# Reading a nanobody interface on ribosomal protein L30

The target is 50S ribosomal protein L30 from Candidatus Woesearchaeota, possibly a single domain of it: MAKKKEISEELKLLKEKVKDGKAILGTERVLKQLRLGNLDRIFLASNCPSEVKKDLTINAGLVGATLIDLELSNEELGVLCKKNFFITVLGIVKE

The starting binder is a nanobody: EVQLVESGGGVVQPGGSLRLSCVASRIIDSLDFIAWYRQTPGNQRDWLATIDDDGEPQYADSVKGRFTVSRDNAKNTVYLQMNSLRPEDTALYYCRDLIRSYWGQGTLVTVSS

The predicted pose of the binder on its target:
């Protein structure tokens, strides 16, 4: 209950930030910006490869960014973001 | 508890049409980002179409041109109009709220020659 409501609110934020052009799409781009400390939070699709998730988890912990595991596949995340490609990793820039 | 309710499934001949409906069971849950999926036995659910809160549709290539998604905000309902149906469209059809992760129970569509 509480976890589902919290994730639903994060997805609403994600949708808004993508619409406003304040989201970074793609694993390499997200990792670069994450290491620079420019991201508030990152979202991982449910089918994110374990090696990628491990790397992102370590880097997020080092810079204090929030990591959110989604129940959406990379196809579904692409649909949510209104893109014609799959999105495995997405990051939200700091304000 | 919030649920989505699909309806409109049935048996239709190839080339026929059906309109499916997806409605929220509780008044406090507006329909935001609604997606349609279908599933055949032993397979994963396949994404078909999505309509956002602005009414902007997206379609999978497999159904583009044959299926149309729409919404009626006054009725808190999303529709899937399926035209030119083929036997391979036989499946259990689900709607899903992508933001809240709500699923319906499914409605069966059978296209039989």
């Amino acid at each position: 209950m509480a976890k589902k409501k919290e994730i639903s609110e994060e997805l609403k934020l994600l949708k808004e930030k993508v619409k406003d052009g304040k989201a970074i799409l793609g694993t390499e781009r997200v990792l670069k910006q994450l290491r620079l400390g420019n991201l508030d939070r990152i979202f991982l699709a449910s089918n994110c490869p374990s090696e990628v998730k491990k790397d992102l988890t370590i880097n997020a912990g080092l810079v204090g960014a929030t990591l959110i595991d989604l129940e959406l596949s990379n196809e579904e995340l692409g649909v949510l973001c209104k893109k014609n490609f799959f999105i495995t990793v997405l990051g939200i820039v700091k304000e | 508890e919030v649920q989505l309710v699909e309806s409109g499934g049935g048996v239709v001949q190839p080339g026929g049409s059906l309109r499916l409906s997806c409605v929220a069971s509780r008044i406090i849950d507006s329909l935001d980002f609604i997606a349609w999926y279908r599933q055949t036995p032993g397979n994963q659910r396949d994404w078909l179409a999505t309509i956002d809160d602005d009414g902007e549709p997206q379609y999978a290539d497999s159904v583009k041109g044959r299926f149309t998604v729409s919404r009626d905000n006054a009725k808190n309902t999303v529709y899937l109009q399926m035209n030119s149906l083929r036997p391979e469209d036989t499946a259990l059809y689900y709607c899903r709220d992508l933001i809240r992760s709500y699923w319906g129970q499914g409605t069966l569509v059978t296209v039989s020659s």

Residues are numbered sequentially along each chain, without an antibody numbering scheme. Every structure and binding outcome here is computed, and none is measured.

The site offers helical lysines, including the target's K12 and K15, beside a helical stretch bearing acidic E76 and hydrophobic V79 and L80, followed by loop residue K82. The nanobody engages it through its framework and its binding loops, CDR1, CDR2 and CDR3. Each variant is compared with the baseline, the best design up to that point.

## 1. I28T and Q58N

Do this variant and the baseline bind about equally? No, the variant is predicted to bind worse.

In CDR1, I28 has no stable contact, while CDR2's Q58 only grazes the target's V79, K82 and K83. The variant cannot be placed confidently on the target, and such faint contacts do not explain why.

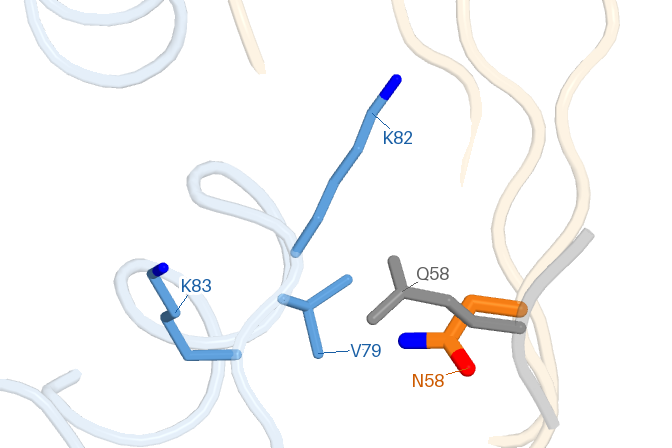
Q58N near the target's V79, K82 and K83, with the old side chain gray, the new one orange and target residues blue. Each close-up shows one of several predicted models, with close polar atoms joined by dashes; only those that persist from model to model count as bonds in the text.

## 2. D53S and D54F

Do these substitutions improve binding, or are they a liability? They are predicted to be a serious liability.

These CDR2 aspartates form salt bridges with the target's K15 and K19. Neither serine nor phenylalanine supplies a negative charge, which may be why no reliable binding arrangement emerges.

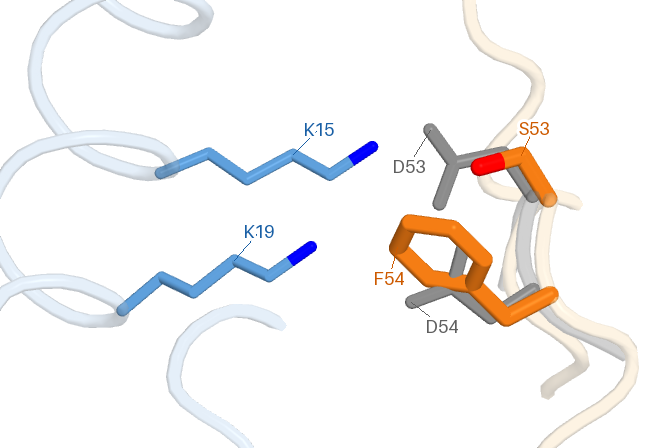
D53S and D54F overlaid on the baseline's pose, beside the target's K15 and K19.

## 3. F33W and R100L

Would this variant outperform the baseline? No, it is expected to underperform.

CDR1's F33 rests against the target's K15, L80 and K82, while CDR3's R100 sits near the like-charged K12. Leucine removes that possible repulsion and tryptophan adds bulk, but the variant's position becomes uncertain, leaving the cause unclear.

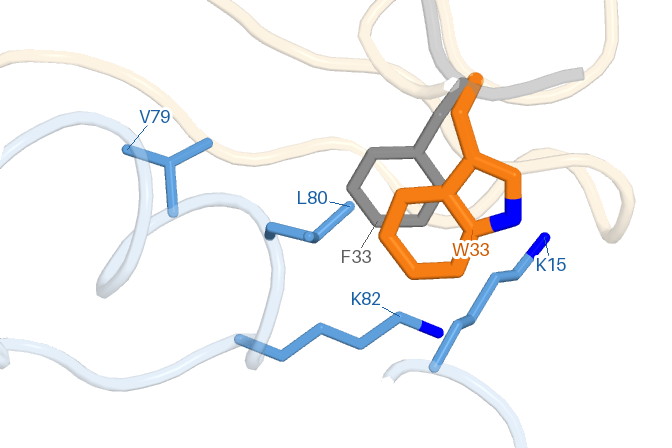
F33W overlaid on the baseline's pose, beside the target's K15, V79, L80 and K82.

## 4. F33D and R100W

Do this variant and the baseline bind about equally? No, the variant is predicted to bind better, and it becomes the baseline.

D33 keeps phenylalanine's contact with the target's K15 and L80, loses K82 and adds a salt bridge to K15. W100 replaces an awkward positive charge with a broad ring lying against the target's K4, K5 and S8, plus a backbone hydrogen bond to K4. Either change could help, despite the binder's E56 losing its salt bridge to K82.

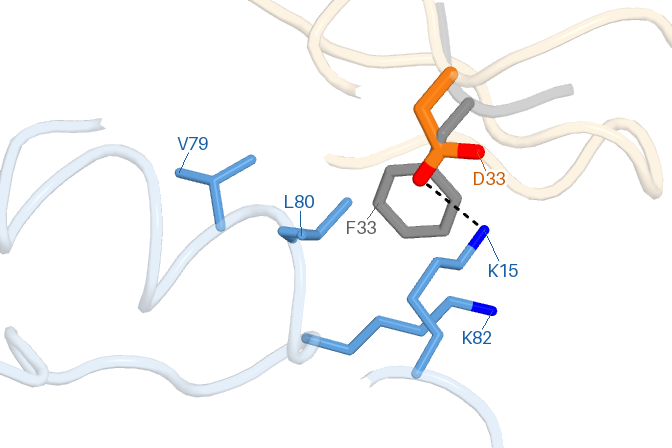
F33D beside the target's K15, V79, L80 and K82.

## 5. D32Q and R96H

Do these substitutions help binding or hinder it? They greatly improve predicted binding, and both carry forward.

In CDR1, Q32 settles against the target's K12, which D32 only brushed. In CDR3, H96 packs against the target's E76 in place of arginine's salt bridge. Framework residue Y37 shifts its hydrogen bond from E76 to E75 and packs there too. A closer fit may outweigh the lost charge pair, though the contacts do not fully explain so large a gain.

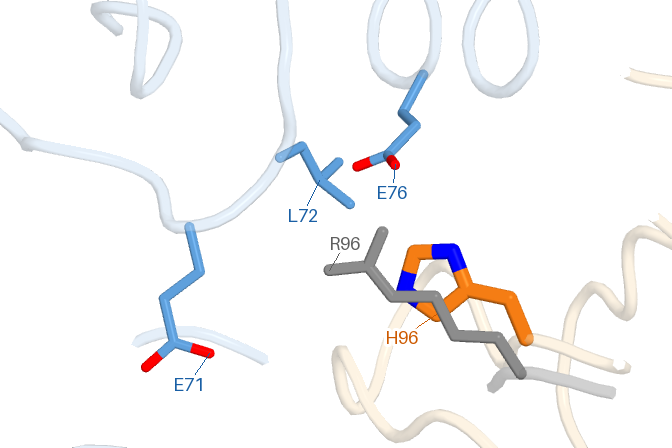
R96H beside the target's E71, L72 and E76.

## 6. T50S and L98V

Would this variant beat the baseline? No, it is predicted to fall far short.

CDR2's T50 touches the target's V79, and CDR3's L98 touches L80. Each substitution removes a carbon beside this hydrophobic patch, and the model no longer docks confidently. Thinner packing is a plausible cause.

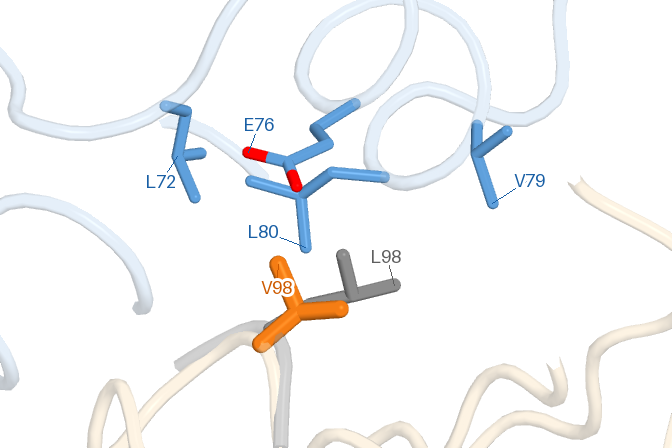
L98V beside the target's L72, E76, V79 and L80.

## 7. D54W and W100L

Is this variant about level with the baseline? No, its predicted binding is far worse.

By now D54 only skims the target's K19, as does its replacement. L100 gives up tryptophan's packing on K5 and S8, merely brushing K4 and S8, and the binder's Y37 leaves E75. Leucine seems too small to cover this helix surface.

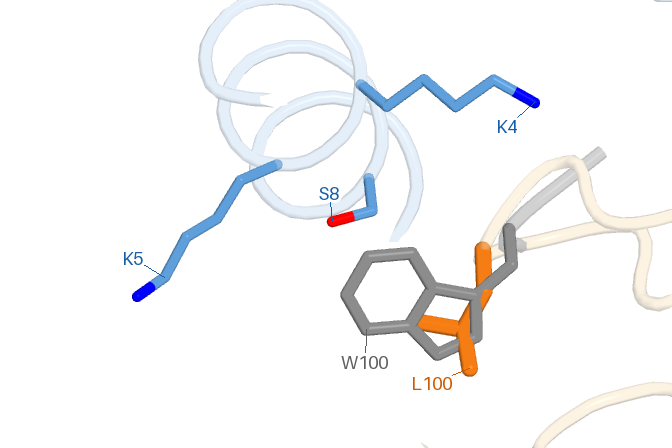
W100L beside the target's K4, K5 and S8.

## 8. Q32E and W100R

Are these substitutions an asset or a liability? The prediction makes them a major liability.

E32 turns glutamine's packing on the target's K12 into a salt bridge, and the binder's I99 gains a backbone hydrogen bond to S8. However, R100 scarcely reaches K4 and S8. The new polar contacts apparently cannot make up for losing the ring and placing a positive charge among lysines.

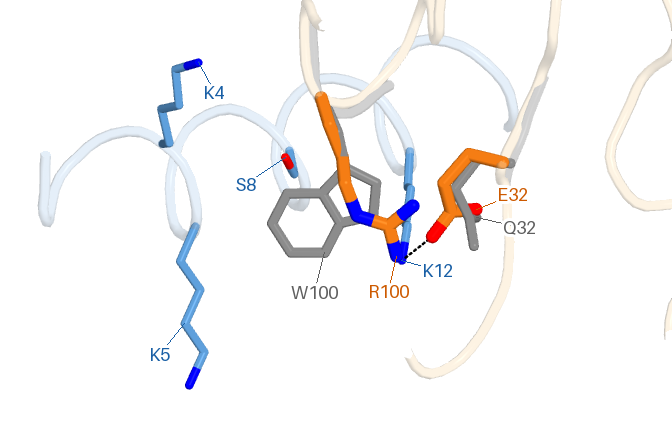
W100R and Q32E beside the target's K4, K5, S8 and K12.

## 9. D54E and W100L

Would this variant outperform the baseline? No, it is expected to do far worse.

E54 keeps its charge but remains at the fringe of the target's K19. L100 again loses the helix packing, and Y37 trades E75 for contact with E76, which L98 also meets. The same result with a much milder change at 54 points toward the missing W100.

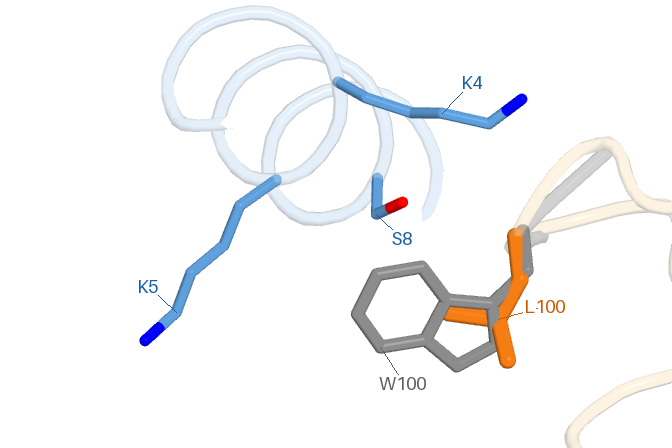
W100L, here in the D54E variant, beside the target's K4, K5 and S8.

## 10. W100R and S101G

Does this variant bind about as well as the baseline? No, it is predicted to bind far worse.

Arginine again makes only glancing contact where tryptophan lay on the target's helix. Next door in CDR3, G101 loses serine's backbone hydrogen bond to K4, perhaps because glycine loosens the loop. A new hydrogen bond from the binder's H96 to E76 does not appear to compensate.

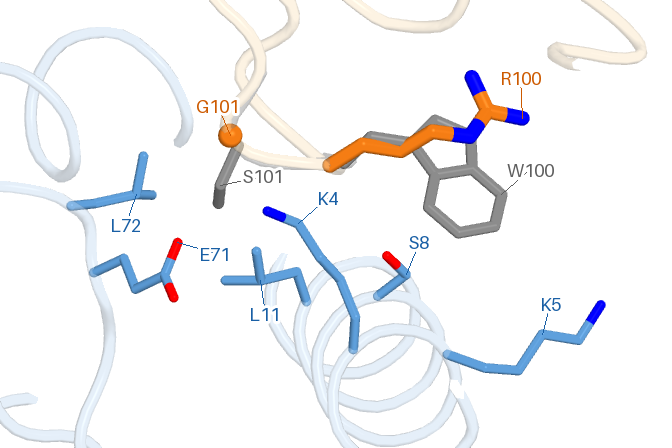
W100R and S101G among the target's K4, K5, S8, L11, E71 and L72.

## 11. S30N and S101Y

Do these substitutions improve binding or weaken it? They improve predicted binding, and this variant becomes the baseline.

Neither residue at CDR1 position 30 holds a contact. Y101 exchanges serine's backbone bond to the target's K4 for packing on E71, L72 and E76, with hydrogen bonds to the E71 backbone and to E76. H96 also bonds to E76. Tyrosine's ring and hydroxyl suit this partly greasy, partly acidic surface and probably contribute, although S30N is not tested separately.

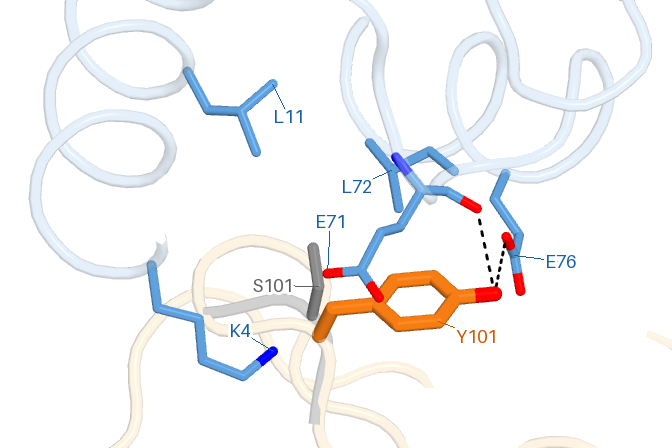
S101Y among the target's K4, L11, E71, L72 and E76.

## 12. D33L and Y101S

Would this variant surpass the baseline? No, it is predicted to trail far behind.

Leucine cannot form D33's salt bridge with the target's K15, and serine lacks the ring that covers E71, L72 and E76. No dependable pose remains. Earlier baselines dock with S101, so losing D33 may add to the damage.

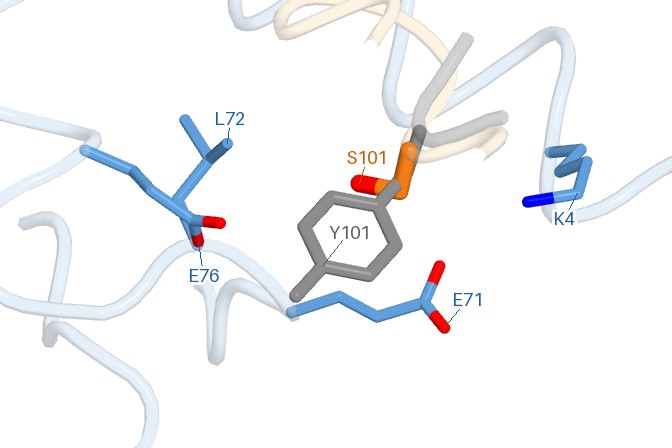
Y101S overlaid on the baseline's pose, near the target's K4, E71, L72 and E76.

## 13. D33Y and Y101M

Are this variant and the baseline evenly matched? No, the variant's modelled binding is far worse.

Both replacements offer surface for packing, but Y33 has no charge for the target's K15, and M101 has no hydroxyl for the E71 and E76 region. The binder's placement is again unresolved, suggesting that bulk alone is insufficient.

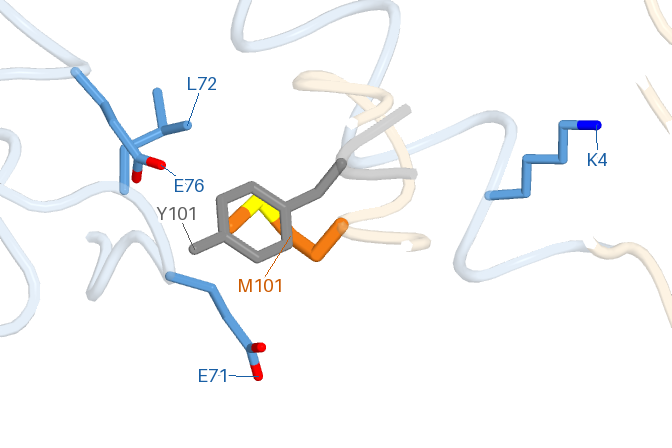
Y101M near the target's K4, E71, L72 and E76.

## 14. D53I and Y101H

Do these substitutions benefit binding or harm it? They are predicted to harm it severely.

I53 loses the salt bridge to the target's K15. The smaller H101 ring still meets E71 and L72 but loses E76 and tyrosine's hydrogen bonds. The binder's Y37 and H96 lose their bonds to E75 and E76, and added packing by T50 and L98 seems a poor exchange.

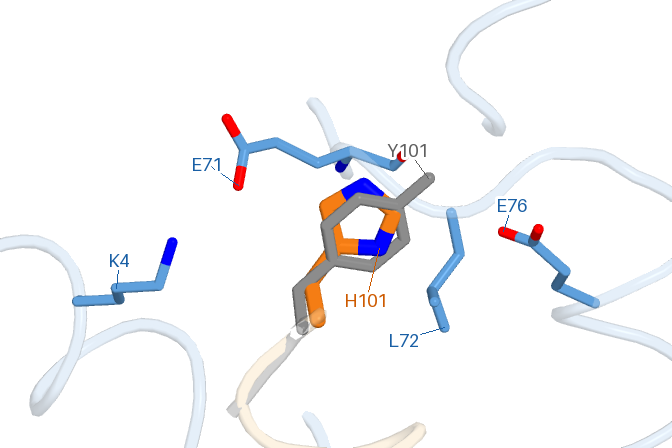
Y101H beside the target's K4, E71, L72 and E76.

## 15. D33W and Q58W

Would this variant outdo the baseline? No, it is expected to bind far worse.

W33 still lies against the target's K15 and L80, but without a salt bridge. W58 keeps glutamine's contact with K82 and adds a hydrogen bond to the V79 backbone, while the binder's D52 stops packing on K82. The lost charge at 33 is a likely factor, though crowding by W58 is also possible.

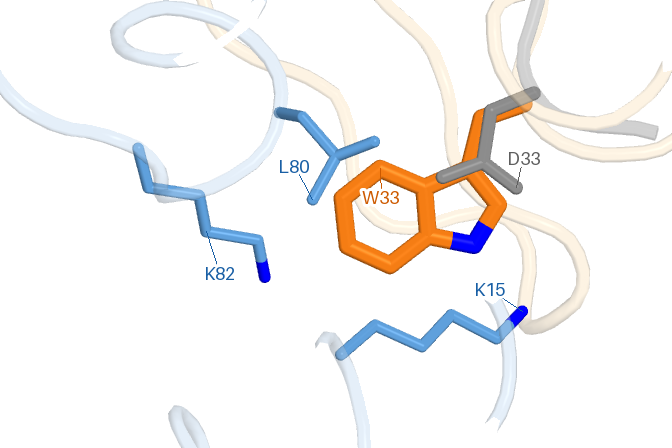
D33W beside the target's K15, L80 and K82.

## 16. T50I and Y101N

Does this variant roughly tie with the baseline? No, it is predicted to bind worse.

I50 packs on the target's V79, which T50 now only grazes. N101 hydrogen-bonds to E71 but loses the ring's packing, and Y37 and H96 lose their bonds to E75 and E76. The isoleucine may soften the loss, as may new contacts from the binder's D54 to K19, E56 to K82 and L98 to E76.

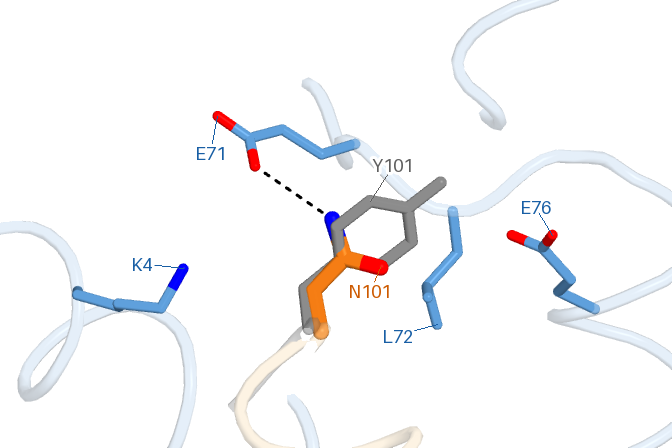
Y101N beside the target's K4, E71, L72 and E76.

## 17. D33K and D53Q

Do these substitutions strengthen binding or undermine it? They are predicted to undermine it badly.

Both aspartates pair with the target's K15. Glutamine removes one negative charge and lysine reverses the other, so attraction probably turns to repulsion. The variant finds no convincing position on the target.

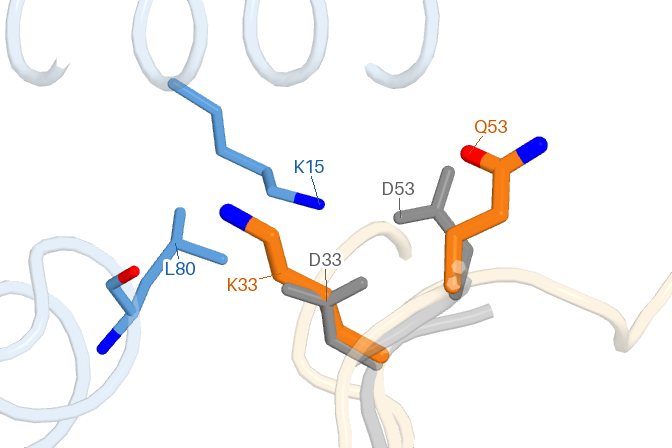
D33K and D53Q overlaid on the baseline's pose, beside the target's K15 and L80.

## 18. D53Y and Y101L

Would this variant outperform the baseline? No, its predicted binding is far weaker.

Y53 loses aspartate's salt bridge to the target's K15 and holds no other contact. L101 packs on L11, E71 and L72 but makes no hydrogen bonds, and H96 loses its bond to E76. Although T50 gains packing on V79, hydrophobic contact seems unable to replace these polar interactions.

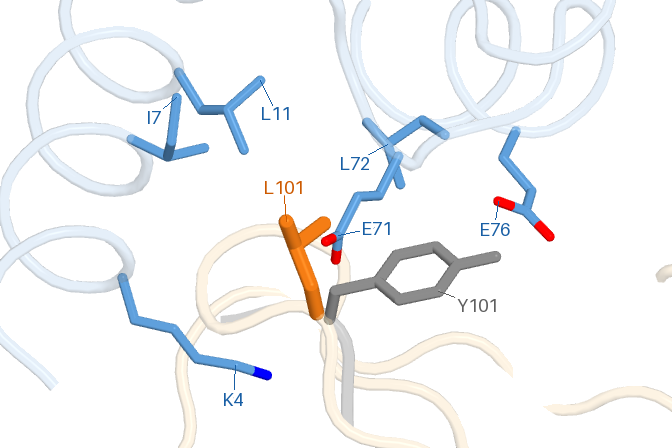
Y101L among the target's K4, I7, L11, E71, L72 and E76.

## What this target wants from a binder

The best design overall is variant 11, carrying S30N, D32Q, F33D, R96H, R100W and S101Y: EVQLVESGGGVVQPGGSLRLSCVASRIIDNLQDIAWYRQTPGNQRDWLATIDDDGEPQYADSVKGRFTVSRDNAKNTVYLQMNSLRPEDTALYYCHDLIWYYWGQGTLVTVSS

It is predicted to bind far better than the start, with a confidently modelled interface.

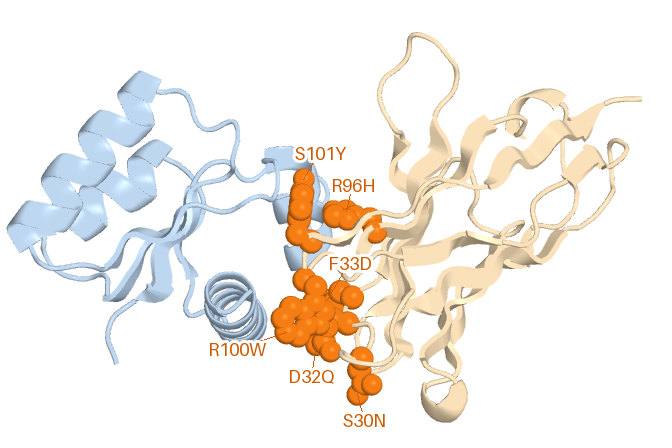
The final complex, with the target pale blue, the binder pale orange and side chains that differ from the start as orange spheres.

Because the substitutions come in pairs, individual preferences remain inferences. The predictions favor negative charge facing the target's lysines, with the binder's D33 and D53 at K15 and D52 at K82. In CDR3, they favor tryptophan at 100 to cover the target's K4, K5 and S8, and tyrosine at 101 to combine packing and hydrogen bonding around E71, L72 and E76.

Supporting these, the binder's H96 bonds to E76 and Y37 to E75. Its W47 and L98 cover the hydrophobic V79 and L80, I99 lies along S8, L11 and K12, Q58 meets K82, and Y102 meets K4.

The predictions argue against neutral or positive replacements for D33 and D53, leucine or arginine at 100, shrinking 50 and 98 together, and replacements at 101 that offer only part of tyrosine's chemistry. An extra salt bridge or hydrogen bond elsewhere does not appear to repay those losses.